The binding site on TM_1313, a bacterial UPF0150 protein, posed a problem of mixed chemistry. Valines and a leucine offered nonpolar surface, a neighbouring loop and strand exposed polar backbone, and several glutamates lined the site. A binder had to cover the greasy parts without stranding polar groups away from water.

Target sequence: MKNVRKIFTAIIEYDPEKKQYVGMVPDVPGVHTVGSSLEEVRRNLKEVLELVLEEAGDEINLQEFVALEMIEVET

Starting minibinder, 80 residues: SEAERIVKELVEKIRGAKTELEIAKIQVDFVEKQPESVIRLGIKAVHKEHGLEVMNFLIVFLLAKKRGIDVEAYIPPHLQ

In silico complex, binder last:
Amino acid sequence: MKNVRKIFTAIIEYDPEKKQYVGMVPDVPGVHTVGSSLEEVRRNLKEVLELVLEEAGDEINLQEFVALEMIEVET
Amino acid sequence: SEAERIVKELVEKIRGAKTELEIAKIQVDFVEKQPESVIRLGIKAVHKEHGLEVMNFLIVFLLAKKRGIDVEAYIPPHLQ
Repeated sequence: MKNVRKIFTAIIEYDPEKKQYVGMVPDVPGVHTVGSSLEEVRRNLKEVLELVLEEAGDEINLQEFVALEMIEVET
Repeated sequence: SEAERIVKELVEKIRGAKTELEIAKIQVDFVEKQPESVIRLGIKAVHKEHGLEVMNFLIVFLLAKKRGIDVEAYIPPHLQ
């Protein structure tokens, strides 16, 4: 029986050159995936995270989520 | 055993790598050549010897292989 449910923040972006979605999890370096749709990336990230938690779940440090921002910078 | 020798070789190749991209390419080659049972032994060994982030790369590549996707395509673009 699981005692704790863990919630992770994922960032999913679209790569127009490769025509694919790319997902990553900032709190868990090295965790990422690609997919042809948003739903595929969500499913893939969940599967990766489940295996990571199985192998090393007690090593994961989650930060408190505050905000995700898009910041425009002049170049 | 042969699996243990293969996994030990993986650990040593990663130890000699100079960049994250080099580590990723070593792991892709390993994943492409080995059955899942050996890859899972590799995951445990890499976790012990090289830490969480390096292990997570290998997990990502295992799952790409299980889906029948080009494993090298899963190398993060920012490493290249």

All structures and binding outcomes described here were computed, not measured. Each trial made one or more swaps in the incumbent, the best design up to that point.

## Trial 1: N56A

N56A, in binder helix 4, was expected to improve binding greatly. The asparagine had hydrogen-bonded to the backbone of target P29 and rested against G30, V31 and V52. Alanine kept only G30, but binder L52, M55 and I59 gained contacts with target A56, V52 and V48, respectively. The smaller side chain may have let its neighbours settle against the target. This variant became the incumbent.

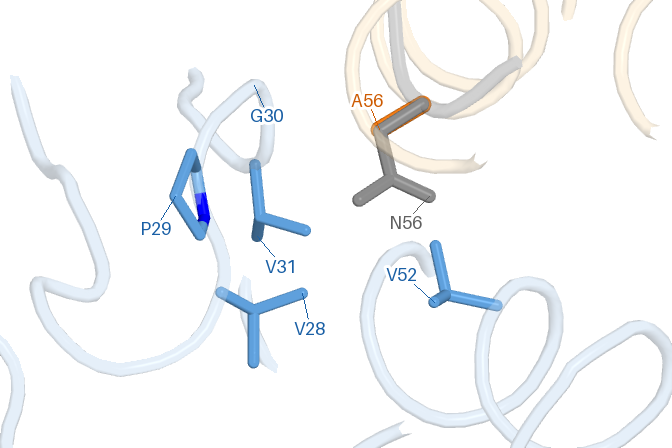
N56A beside target V28, P29, G30, V31 and V52, with the old side chain gray, the new one orange and target residues blue. Only one of the repeated predictions is pictured each time, with dashes for its possible hydrogen bonds; the text counts only contacts that most of the models share.

## Trial 2: I59A

After I59A, the binder was predicted to hold the target about as tightly as the incumbent did. This helix 4 isoleucine had spanned target V48, L51 and V52, whereas alanine reached only L51. Among other shifts, binder K66 formed a salt bridge with target E47, perhaps offsetting the lost packing. The swap was not kept.

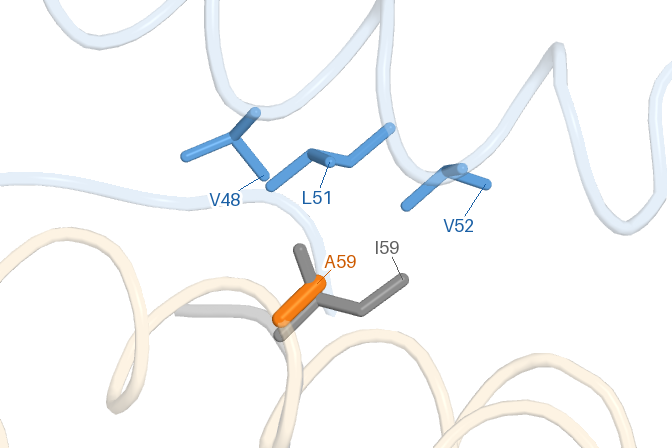
I59A with target V48, L51 and V52.

## Trial 3: I43K

With I43K, the computed affinity fell sharply. I43, in binder helix 3, had only grazed target E55. Lysine might seem a natural partner for that glutamate, but the variant could not be placed reliably on the target, leaving the cause unclear.

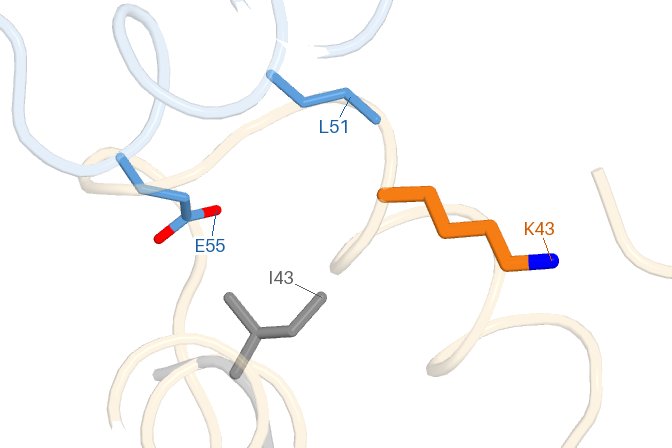
I43K laid onto the earlier pose, near target L51 and E55.

## Trial 4: V60L

V60L was expected to weaken binding severely. The valine, in binder helix 4, had sat against target H32 and V48, and no dependable complex emerged with leucine. Both side chains are hydrophobic, so the likelier trouble was shape: leucine reaches farther and may not have fitted.

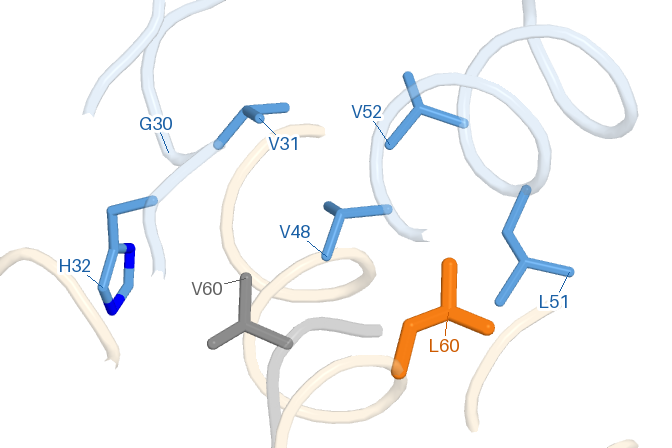
V60L overlaid on the earlier pose, with target G30, V31, H32, V48, L51 and V52.

## Trial 5: M55R+F57Y+Y74L

After M55R+F57Y+Y74L, the predicted hold was far looser than the incumbent's. In binder helix 4, M55 had touched target V52 and E55, and F57 had covered G30 and H32. Binder loop residue Y74 had lain along the target strand from H32 to V34. The variant's binding mode was uncertain, and no single swap could be blamed.

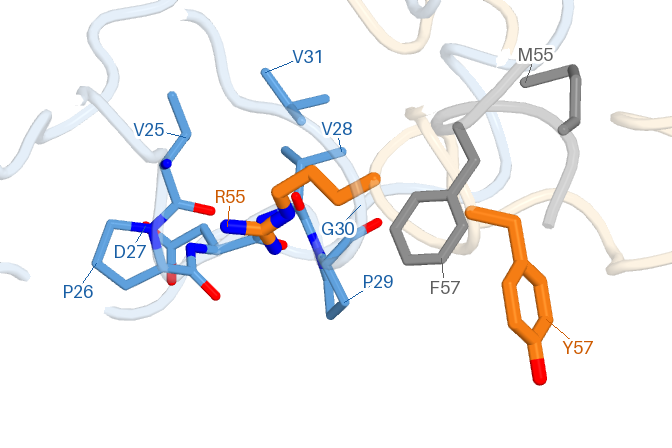
M55R+F57Y laid onto the earlier pose, beside target residues V25 through V31.

## Trial 6: H47R

With H47R, the modelled affinity stayed about where it was. The histidine, in binder helix 3, had contacted target E55, A56 and E59, hydrogen-bonding to the last. Arginine bonded to the E55 backbone and formed salt bridges with target D58 and E59. The cost of taking charged groups out of water may have cancelled the attraction. H47 stayed.

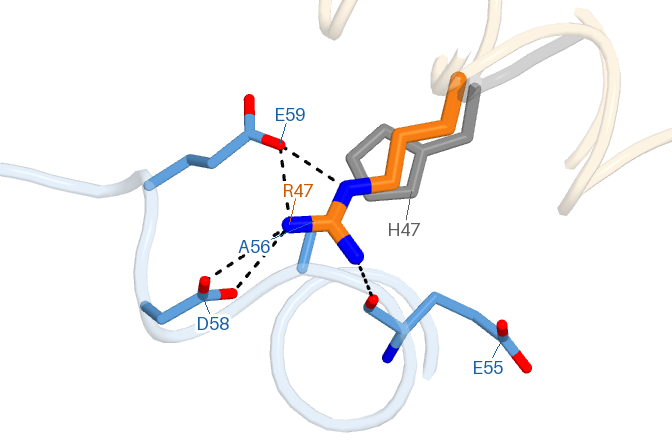
H47R with target E55, A56, D58 and E59.

## Trial 7: A56L

A56L was expected to weaken binding greatly. Binder A56 had rested on target G30, and the leucine variant gave no trustworthy bound structure. This incumbent may have had difficulty accommodating a larger group beside the target loop.

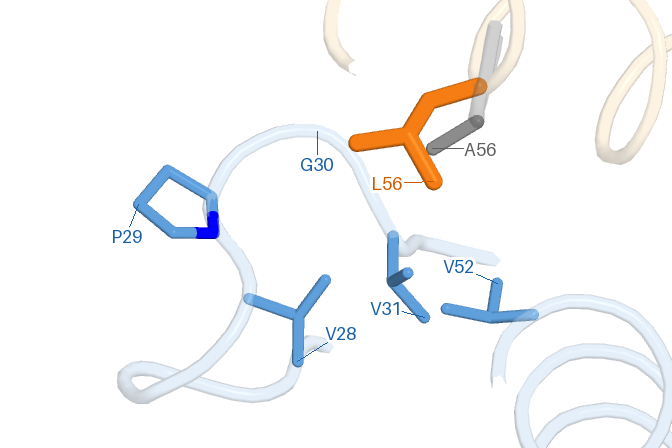
A56L with target V28, P29, G30, V31 and V52.

## Trial 8: R40Y+I59L+P76Y

After R40Y+I59L+P76Y, the binder was predicted to hold on much more loosely. Binder R40, in helix 3, had skimmed target L51, I59 had covered the target's V48, L51 and V52, and loop residue P76 had leaned on target H32. Without a reliable complex, the effects of the new aromatic rings and the rebranched side chain could not be separated.

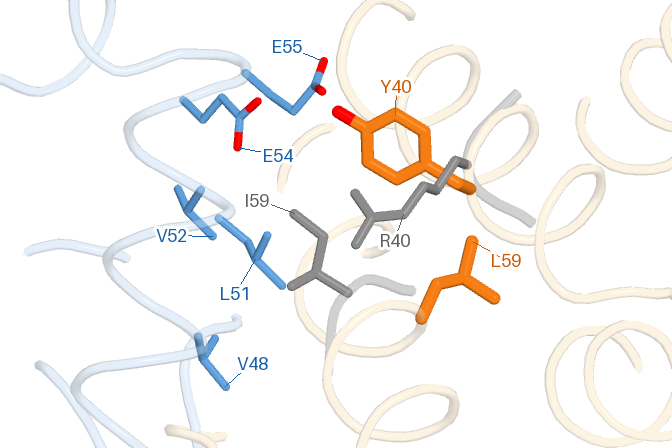
R40Y+I59L overlaid on the earlier pose, with target V48, L51, V52, E54 and E55.

## Trial 9: L52F

With L52F, the computed affinity fell. The leucine, in binder helix 4, had touched target A56, and phenylalanine also reached V28, V52, E59 and I60. Meanwhile, binder M55 traded target V52 for A56. The ring may have disturbed neighbouring packing, a reminder that touching more residues need not mean fitting better.

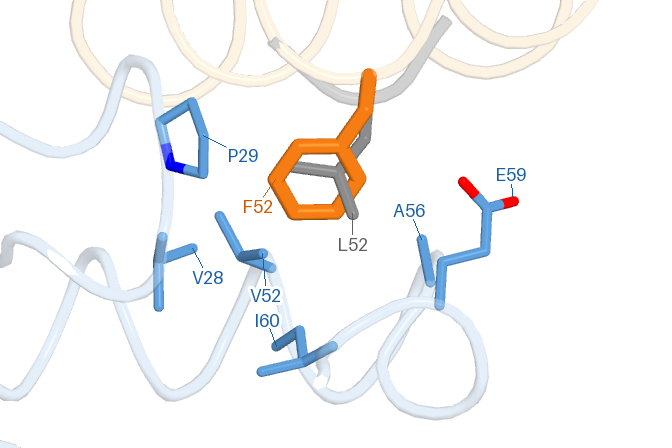
L52F among target V28, P29, V52, A56, E59 and I60.

## Trial 10: E53D

E53D was expected to weaken binding. At this position in binder helix 4, glutamate and aspartate both met target P29, so the contacts did not explain the loss. Keeping the negative charge was evidently not enough.

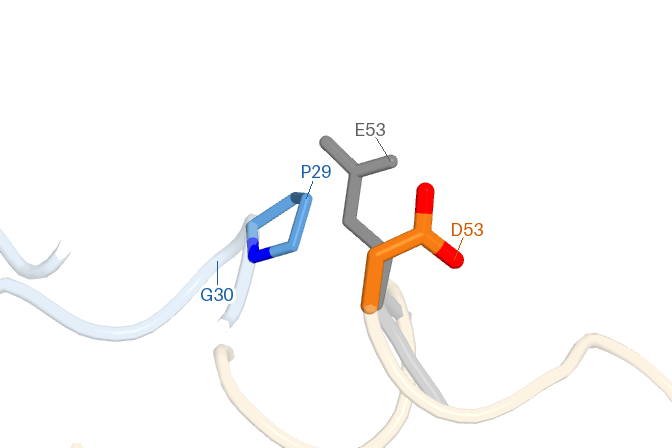
E53D beside target P29 and G30.

## Trial 11: E53V

After E53V, the modelled grip was looser than the incumbent's. Valine still met target P29, while binder R67 lost its packing against target N44. Valine and aspartate are both shorter than glutamate and less comfortable in a helix, so either property could account for both results.

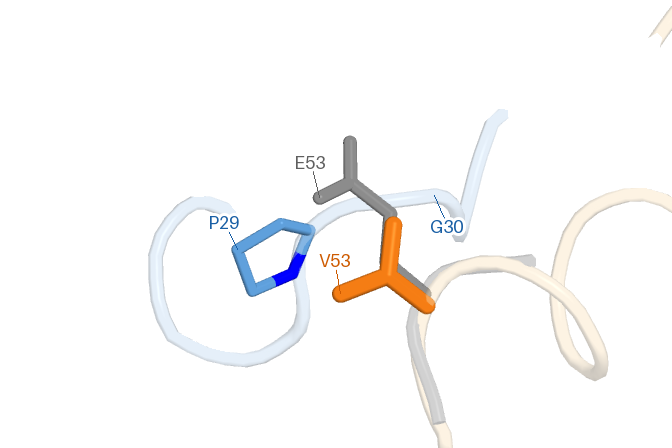
E53V beside target P29 and G30.

## Trial 12: V28A

With V28A, in binder helix 2, the predicted affinity dropped. Neither side chain made lasting contact with the target. The effect was presumably indirect, perhaps through poorer packing within the binder's own fold.

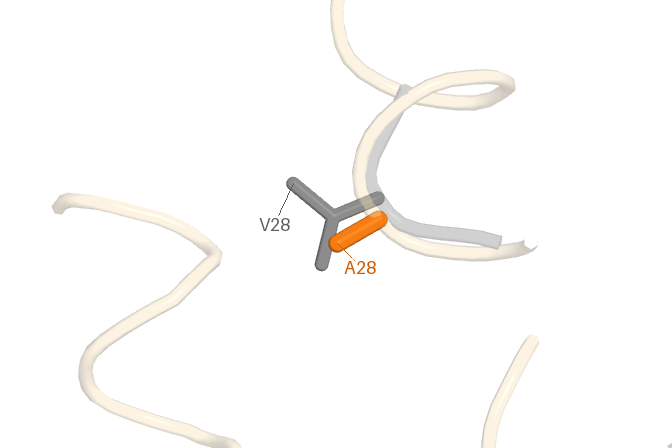
V28A in the binder, with no target residue near enough to draw.

## Trial 13: L63V

L63V was expected to improve binding. In binder helix 4, valine preserved leucine's contacts with target E47 and V48, and binder K66 gained a salt bridge to E47. That bridge had also appeared with I59A without a net benefit, so a better fit of the shorter side chain may have mattered too. The new incumbent carried N56A+L63V.

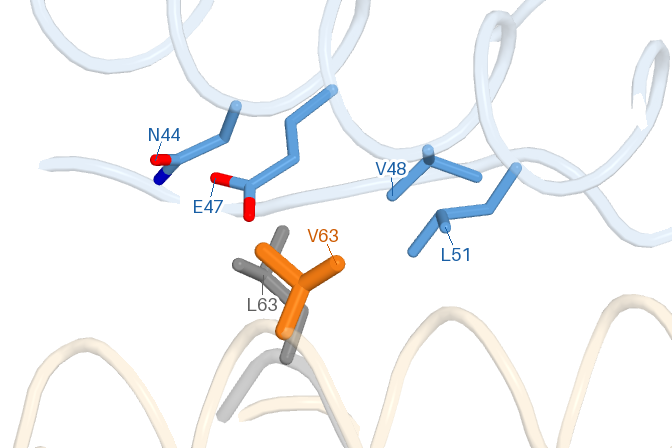
L63V with target N44, E47, V48 and L51.

## Trial 14: I59L

After I59L, the binder was predicted to hold on more loosely. Leucine retained target L51 and V52 but lost V48. Alanine had also lost V48, at no clear cost in the previous incumbent, so awkward branching seemed a better explanation than the missing contact alone.

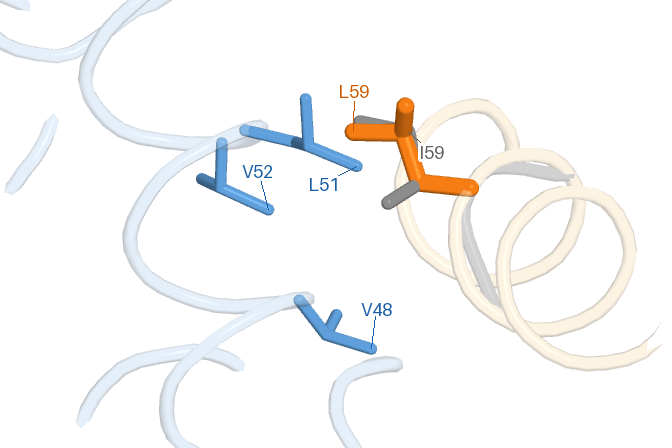
I59L with target V48, L51 and V52.

## Trial 15: L62Y+K66N+P76S

With L62Y+K66N+P76S, the computed affinity was essentially unchanged. In binder helix 4, Y62 lay against target L51, which leucine had only brushed, and N66 gave up the salt bridge to target E47. In the binder's loop, S76 lost proline's contact with target H32. Gains and losses may have balanced, or each may have been minor. None of these swaps was kept.

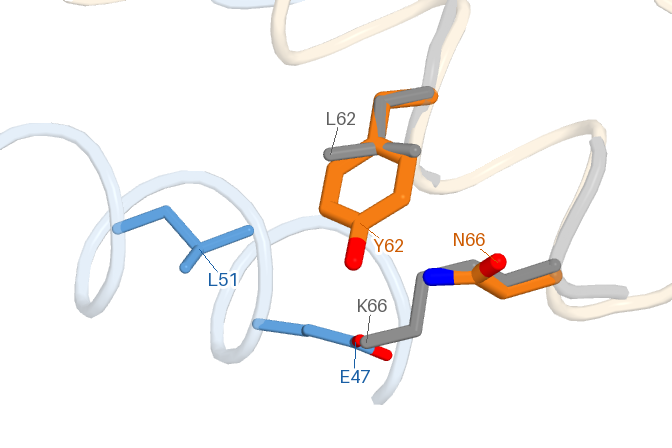
L62Y+K66N with target E47 and L51.

## Trial 16: F57M

F57M was expected to leave binding much as it was. The ring had covered target G30 and H32, whereas methionine scarcely reached G30. Binder V60 picked up target V31, and binder Y74 lost its backbone hydrogen bond to target H32. The ring appeared dispensable, but the incumbent stood.

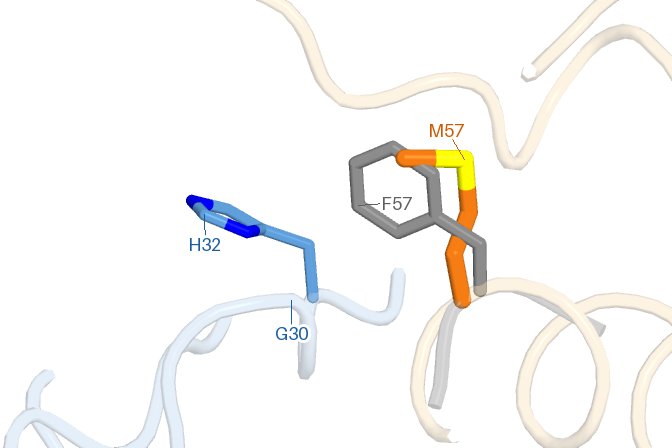
F57M beside target G30 and H32.

## Trial 17: A56L

After A56L, now made alongside binder V63, the predicted hold was about as tight as the incumbent's. Leucine exchanged target G30 for V28 and V52. Binder E53 and F57 lost their packing against the target, while binder P77 reached target H32. Only L63V distinguished this variant from that of trial 7, suggesting that less bulk farther along the helix allowed an adjustment. The swap was not retained.

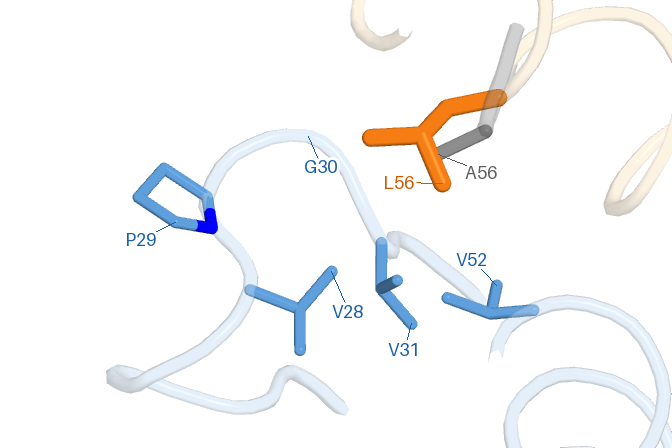
A56L near target V28, P29, G30, V31 and V52.

## Trial 18: A56N+I69Q+Y74K

With A56N+I69Q+Y74K, the modelled affinity rose. The restored binder N56 again hydrogen-bonded to the backbone of target P29 and added V31 and V52 to alanine's G30 contact. In the binder's loop, I69 had hardly met target E40, whereas Q69 hydrogen-bonded to target N44. K74 lost tyrosine's packing against target T33 and V34 and its bond to N44, but kept the backbone hydrogen bonds with H32 and V34 and formed a salt bridge with E40. Binder L52 and P77 also gained target I60 and V34, respectively.

The more polar loop plausibly suited this edge of the site, although no swap could be credited alone. All three were carried forward.

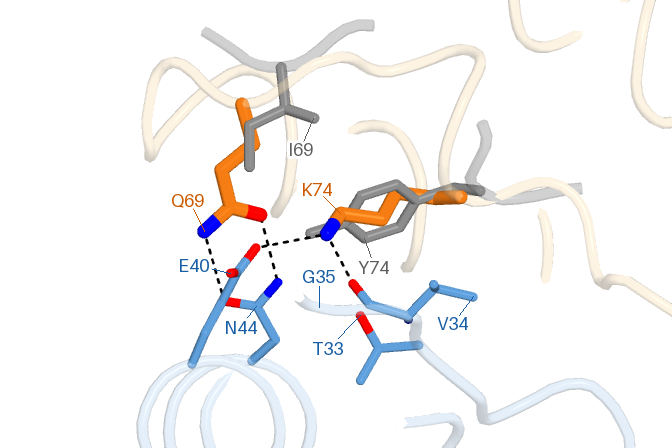
I69Q+Y74K with target T33, V34, G35, E40 and N44.

## What the predictions favored

This last variant was the best overall. It differed from the start by L63V+I69Q+Y74K and was predicted to bind far better, with a confidently modelled interface.

Final sequence: SEAERIVKELVEKIRGAKTELEIAKIQVDFVEKQPESVIRLGIKAVHKEHGLEVMNFLIVFLVAKKRGQDVEAKIPPHLQ

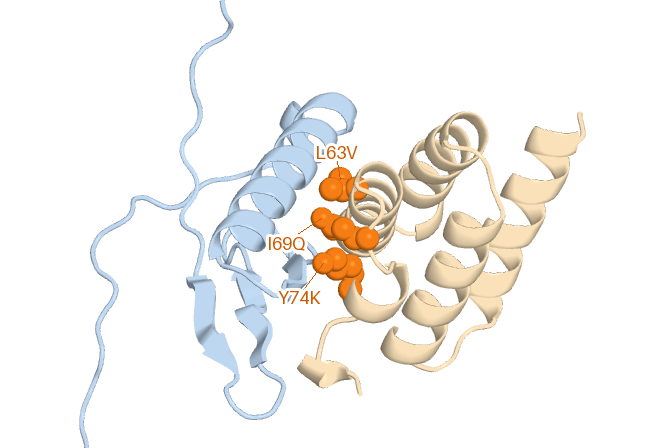
The final complex, with the target pale blue, the binder pale orange and side chains that differ from the start as orange spheres.

Binder helix 4 carried the centre of the interface. Against target V48, L51 and V52, the predictions favored compact, beta-branched side chains: binder I59, V60 and V63 each outperformed leucine, although alanine was tolerated at 59. At binder position 56, facing the target loop, alanine won the direct comparison, asparagine served in the best combination, and leucine depended on context.

Around that centre, the favored design was largely polar. Binder K44 and H47 met target E55 and E59, binder K66 and R67 paired with target E47, and binder Q69 and K74 engaged target N44 and E40 while the loop hydrogen-bonded along the target strand. Extra salt bridges did not by themselves ensure a gain.

On the binder, the predictions argued against lysine at 43, phenylalanine at 52, aspartate or valine in place of E53, and trimming V28 to alanine, even though that residue lay away from the interface.